Reshaping a minibinder against a DUF465 protein

The binder covers a long surface formed by two helices of its target, a DUF465 domain-containing protein from an Alphaproteobacteria bacterium. Leucine, isoleucine and methionine side chains lie along this surface, among histidines and charged residues. The binder has 89 residues and meets the target with its first and third helices.

Target sequence: MNAEREHKHLAQTDRHIAELKKDIARQWQIIEELSMGGQPLHEAISMLRLLKDHLRIMERHRQSILDELRSDRA

Starting binder: DDDDDEEEEIIFELIAALSIAARMLARVDPSLRILYKKILRKIRRIIEKINDNEEDDDDLADIIEELMYLLTQFRRLLMDKLRSRSRRR

Modelled complex:
Amino acid sequence: MNAEREHKHLAQTDRHIAELKKDIARQWQIIEELSMGGQPLHEAISMLRLLKDHLRIMERHRQSILDELRSDRA
Amino acid sequence: DDDDDEEEEIIFELIAALSIAARMLARVDPSLRILYKKILRKIRRIIEKINDNEEDDDDLADIIEELMYLLTQFRRLLMDKLRSRSRRR
Repeated sequence: MNAEREHKHLAQTDRHIAELKKDIARQWQIIEELSMGGQPLHEAISMLRLLKDHLRIMERHRQSILDELRSDRA
Repeated sequence: DDDDDEEEEIIFELIAALSIAARMLARVDPSLRILYKKILRKIRRIIEKINDNEEDDDDLADIIEELMYLLTQFRRLLMDKLRSRSRRR
């Protein structure tokens, strides 16, 4: 029962990570378009840093869930 | 013991990221100030729940999911606003 709950959390976290990685790629496209248009970049770069911080946090959370699942297998 | 501390740490890091995202959104589009204030109220409520020490591991995981969902909504809005600026140059 605890293992099924942790698999649910893992699946949720993996979906968020996949979406975050797509958003990071899109954010690089936005930065490139703004740069080519000679527009200010600092907000778009700040958004990219926010997305990368969010991804790092979610990867930590994913590892925490995996550690719980490994503990259950023993 | 240590697992609860790590989940709480993740939650506070998400709250910090969400606060930055909400502030950026309110600056980029002031019409979203109401959403910004709603998010701040949700953050306060989450902090109060954690400080009361009444949350178990399932509650912490649900809080993480709620924060991730809020960040997803905010980043979509911010990215739409930034993309609109690049197209209209």

All structures here are computed, and each verdict on binding is a prediction from the modelled interface, not a measurement. Each round alters the best design so far, called the parent, and is judged against it.

1. A17V enlarges a first-helix alanine that only grazes the target's Leu50. The predicted effect on binding is an improvement, and this design becomes the parent. Val17 rests against Leu50, while the binder's Arg76 gains salt bridges to the target's Glu19 and Asp23. The two added methyl groups probably fill a gap beside the leucine.

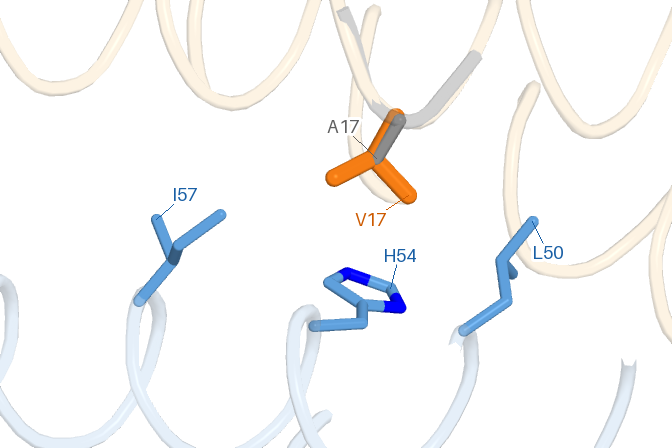
A17V, with the old side chain in gray, the new one in orange, and the target's Leu50, His54 and Ile57 in blue. These views use one predicted model apiece and draw its polar contacts as dashes; the text goes by what most predictions agree on, which may be fewer bonds.

2. A21R replaces the alanine one turn along, which also just reaches the target's Leu50. With this replacement, the binder is expected to bind far less strongly, so the parent stays. The model cannot place the variant reliably on the target, leaving no contacts to inspect. A long, charged side chain may simply not fit here.

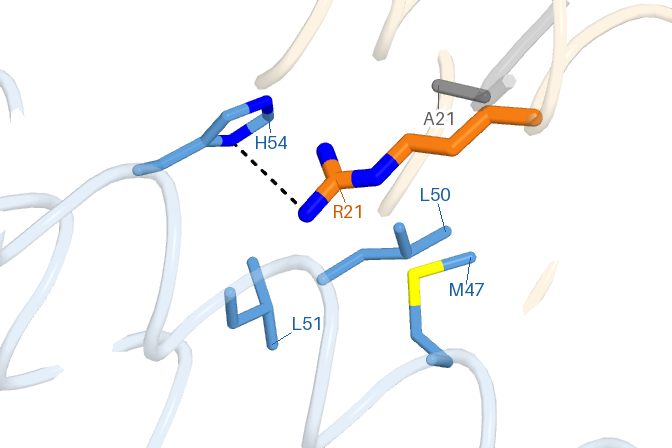
A21R beside the target's Met47, Leu50, Leu51 and His54.

3. I64T changes a third-helix isoleucine that lies against the target's His61. In predicted binding, this makes the binder inferior to the parent, and it is dropped. Thr64 still meets His61, but the binder's Glu6 loses touch with the target's Ser64. Threonine, being smaller and more polar, probably covers the histidine ring less well.

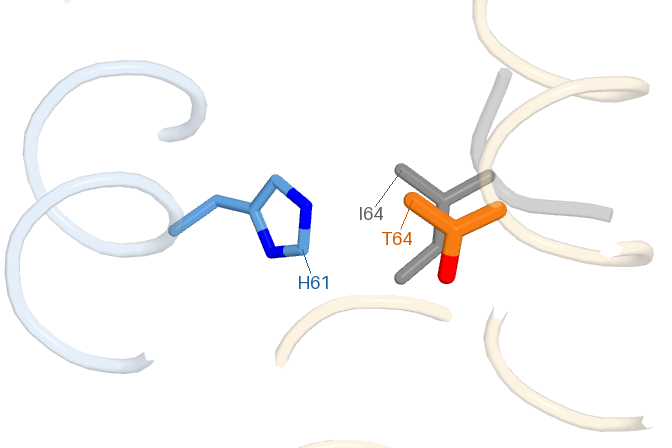
I64T beside the target's His61.

4. M24E puts an acid in place of a first-helix methionine that contacts the target's Ser46 and Met47. It leaves predicted binding about equally good, and the parent stays. Glu24 finds no lasting partner, and the binder's Ile20 leaves the target's Leu50. A new salt bridge from the binder's Arg27 to the target's Glu43 may offset the lost packing.

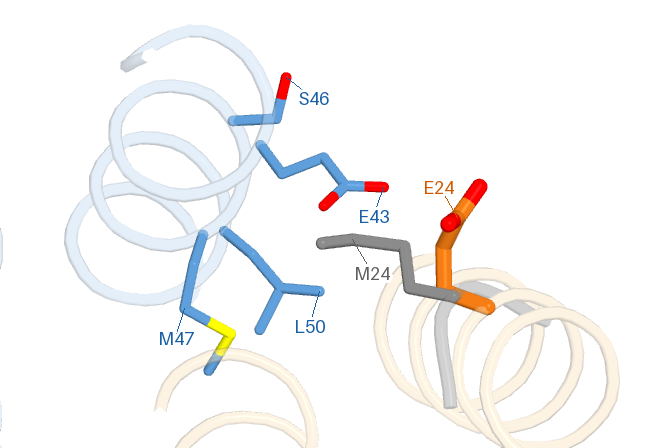
M24E with the target's Glu43, Ser46, Met47 and Leu50.

5. R76F replaces a third-helix arginine that pairs with the target's Glu19 and Asp23 and sits near its like-charged Arg26. The prediction is impaired binding, so Arg76 is kept. Phe76 has no stable contact with the target, and the binder's Ala61 and Met79 lose the target's His9 and Gln27, respectively. An uncharged ring presumably cannot make up for the missing salt bridges.

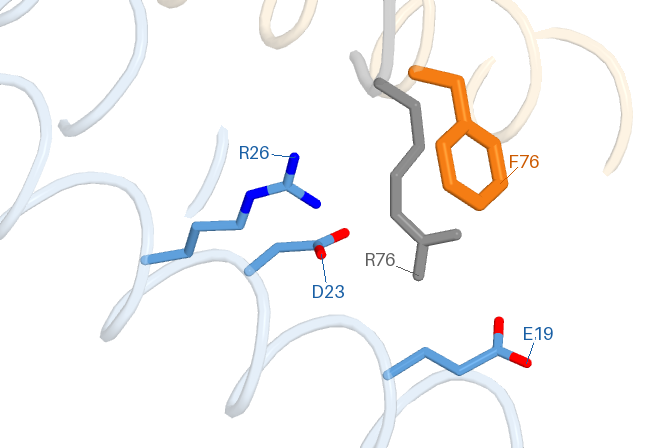
R76F with the target's Glu19, Asp23 and Arg26.

6. M24L and Y69D come together. The binder's Met24 rests on the target's Ser46 and Met47, while Tyr69, in the third helix, skims the target's His16. So edited, the binder is predicted to bind more strongly, and both replacements enter the parent. Leu24 keeps the methionine's partners and adds the target's Glu43, which the binder's Val28 now also touches. Asp69 remains at the fringe of His16. Broader packing around the leucine is a plausible cause, but neither replacement is tested alone.

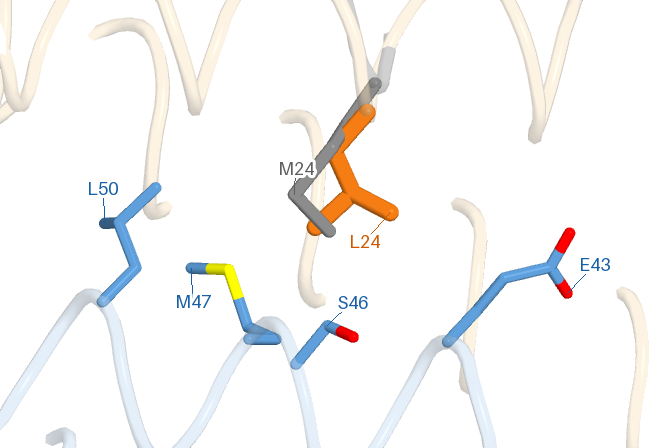
M24L with the target's Glu43, Ser46, Met47 and Leu50.

7. R75L and S86Q both alter the third helix. Arg75 lies along the target's Leu20, Met47 and Leu51 and forms a salt bridge with its Asp23, while Ser86 touches its Leu34. The pair puts the binder below the parent in computed binding and is discarded. Leu75 contacts the target's Met47, Leu50 and His54, and Gln86 stays on Leu34. Contacts also change as far away as the target's His9, suggesting a less favorable seating of the helix, though neither replacement can be singled out.

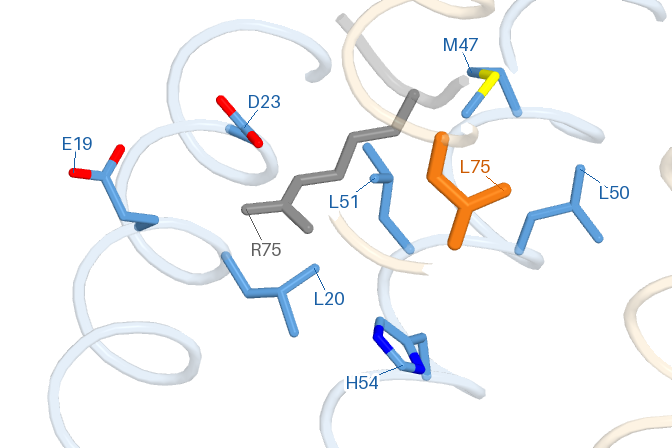
R75L among the target's Glu19, Leu20, Asp23, Met47, Leu50, Leu51 and His54.

8. S86G removes the small side chain that meets the target's Leu34. The modelled result is about as good a binder, and the parent is unchanged. Gly86 only brushes the target's Leu34 and Gln39, so the serine's contact, near the binder's tip, seems to contribute little.

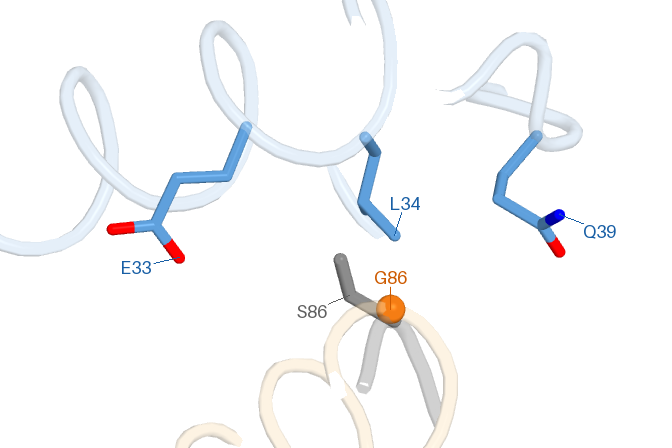
S86G near the target's Glu33, Leu34 and Gln39.

9. M79N replaces a third-helix methionine that reaches the target's Asp23, Arg26, Gln27, Ile30 and Met47. The predicted effect is a large impairment, and Met79 stays. Of those partners, Asn79 retains only Ile30. A short, polar amide probably cannot match a flexible chain that spans both target helices and covers the carbon portions of polar side chains.

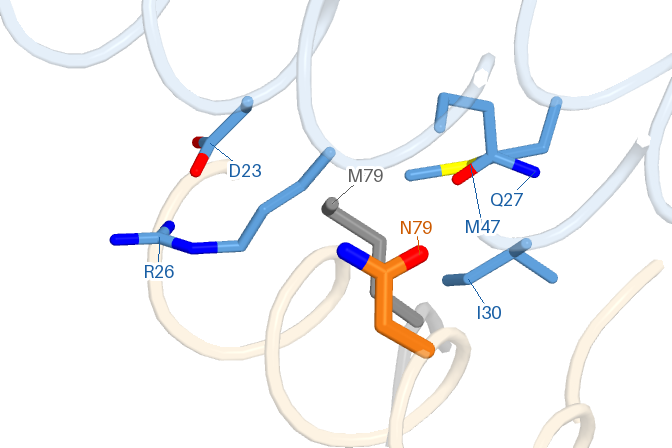
M79N among the target's Asp23, Arg26, Gln27, Ile30 and Met47.

10. E13F replaces a first-helix glutamate that pairs with the target's Arg56 and Arg60 and leans on its Ile57. This binder is expected to bind much less strongly and is set aside. Phe13 packs against Ile57 and Arg60 but cannot form salt bridges. Complementing the positive charge here appears to matter more than adding nonpolar bulk.

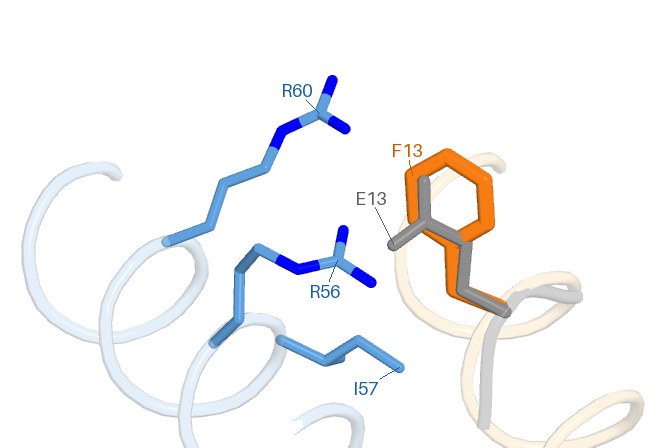
E13F with the target's Arg56, Ile57 and Arg60.

11. R75G strips away the arginine side chain that contacts the target's Leu20, Asp23, Met47 and Leu51. In predicted binding, the result is roughly on par with the parent, which is retained. Gly75 makes only a glancing contact with Met47, so the contacts do not explain this tolerance. It suggests that the setback in round 7 comes from what is introduced there more than from losing arginine.

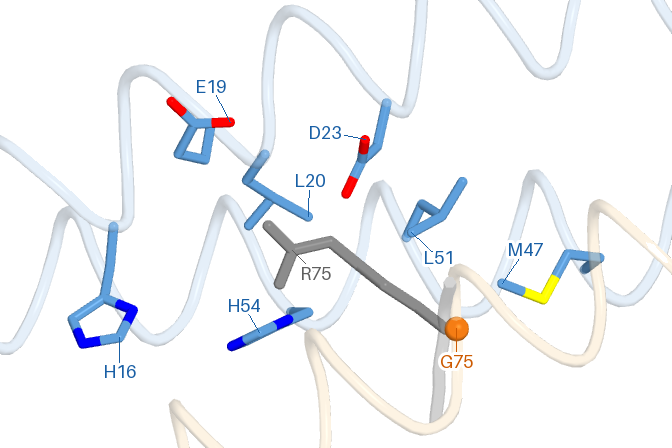
R75G among the target's His16, Glu19, Leu20, Asp23, Met47, Leu51 and His54.

12. M68Q changes a third-helix methionine that sits against the target's His16 and Met58. It yields a stronger binder in the model and is carried forward. Gln68 keeps both contacts and also packs against the target's His54, forming a hydrogen bond to it. Glutamine likely suits this site because it has about the reach of methionine and offers the histidine a polar partner.

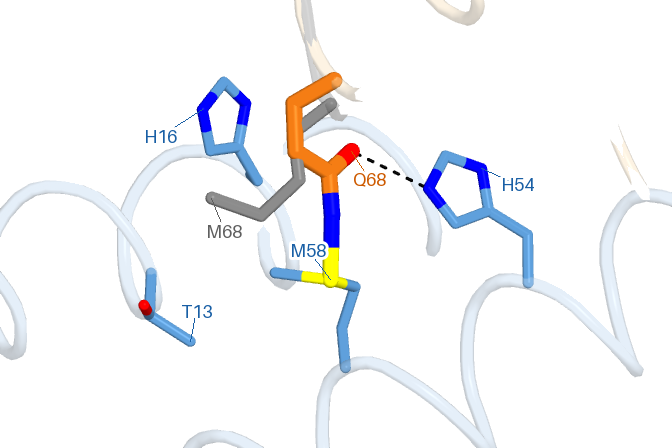
M68Q with the target's Thr13, His16, His54 and Met58.

13. A21T returns to Ala21, which in the current parent rests against the target's Leu50. The prediction is improved binding, and this becomes the parent. Thr21 itself scarcely meets Leu50, and the binder's Val17 loses its packing there. Meanwhile, the binder's Glu65 gains contact with the target's His16, and Arg76 recovers a salt bridge to the target's Asp23. The local contacts do not account for the gain, which may come from a small shift of the whole binder.

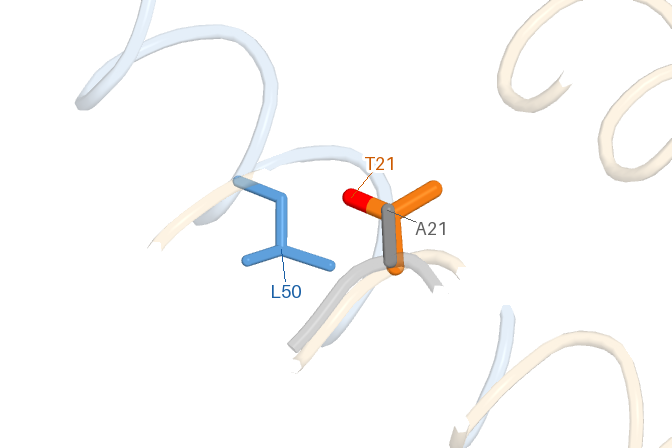
A21T beside the target's Leu50.

14. E55D shortens an acidic residue in a binder loop that has no persistent contact with the target. The binder is predicted to bind about as strongly as before, so the parent stays. Asp55 is likewise unengaged, and the binder's Arg75 loses its packing against the target's Asp23. Keeping the same charge away from the interface probably changes little.

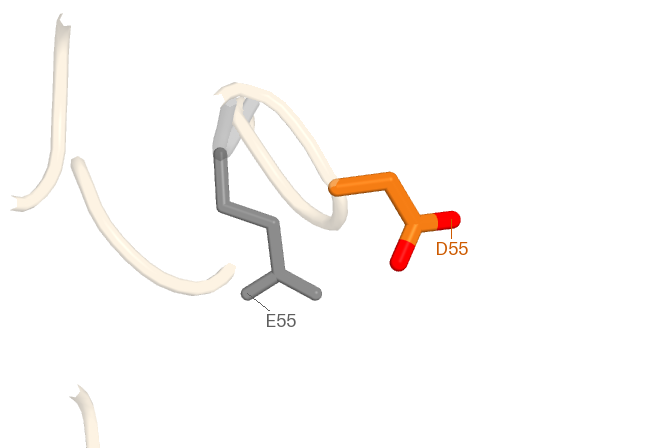
E55D, with the old binder laid onto the new pose and no target residue near enough to draw.

15. F74K puts a charge in place of a third-helix phenylalanine with no regular partner on the target. This leaves the binder about level with the parent in modelled binding, and it is not adopted. Lys74 finds no partner either, and the binder's Arg75 again stops packing against the target's Asp23. Position 74 presumably faces away from the target.

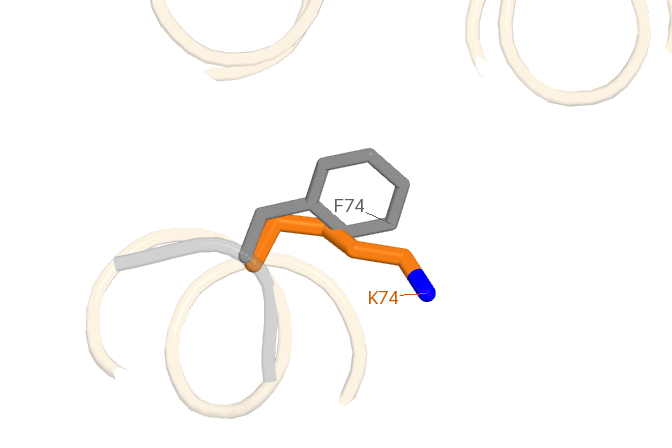
F74K, with no target residue near enough to draw.

16. E65M and R83S alter opposite ends of the third helix. Glu65 touches the target's Gln12, pairs with its Arg15 and hydrogen-bonds to its His16, while Arg83 lies against its Ile30 and like-charged Arg26. Together they give a weaker predicted binder, and neither is kept. Met65 retains only Gln12, and Ser83 only Ile30. Losing the glutamate's polar bonds may outweigh any relief of repulsion at Arg26, but the two effects cannot be separated.

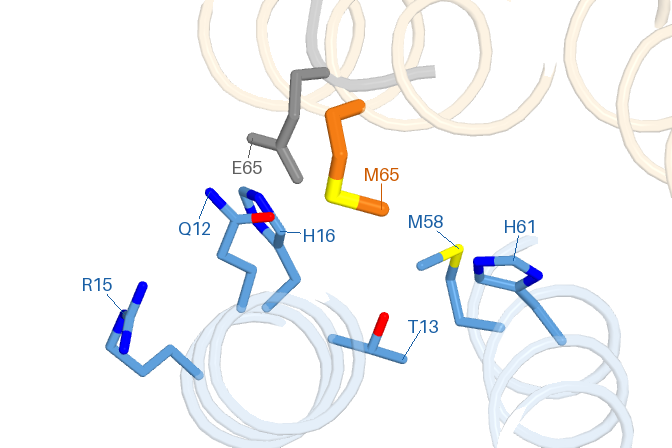
E65M among the target's Gln12, Thr13, Arg15, His16, Met58 and His61.

The best design is the one from round 13. It carries A17V, A21T, M24L, M68Q and Y69D, has a confidently modelled interface, and is predicted to bind far better than the starting binder.

Final binder: DDDDDEEEEIIFELIAVLSITARLLARVDPSLRILYKKILRKIRRIIEKINDNEEDDDDLADIIEELQDLLTQFRRLLMDKLRSRSRRR

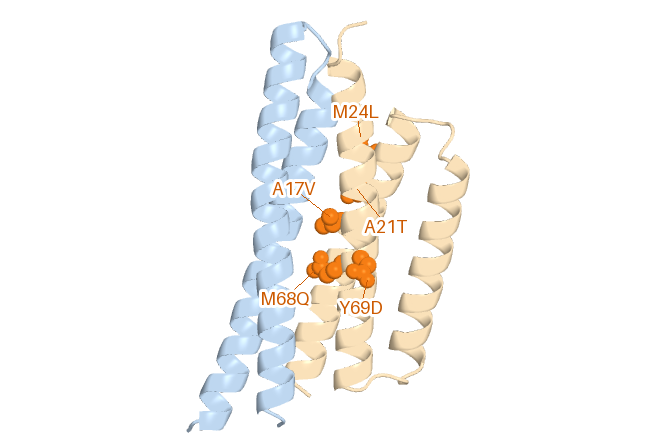
The whole final complex, with the target in pale blue, the binder in pale orange, and side chains that differ from the start as orange spheres.

For this target, the predictions favor nonpolar packing supported by well-placed polar groups. On the binder's third helix, that means a long, flexible Met79 reaching the target's Arg26, Gln27 and Ile30, a nonpolar Ile64 against its His61, and Gln68 hydrogen-bonded to its His54. On the first helix, they favor the compact, branched Val17 and Thr21 near the target's Leu50. Leu24, over the target's Glu43, Ser46 and Met47, is supported only in combination with Asp69.

The predictions also favor opposite charges across the interface: the binder's Glu13 facing the target's Arg60, Arg76 facing its Asp23 and, less certainly, Glu65 facing its Arg15. They disfavor aromatic rings in place of the salt bridges at binder positions 13 and 76, a bulky arginine at 21, and short polar side chains at 64 or 79. The single replacements tried at binder positions 55, 74, 75 and 86 make little predicted difference, so even a side chain as well connected as Arg75 need not be essential.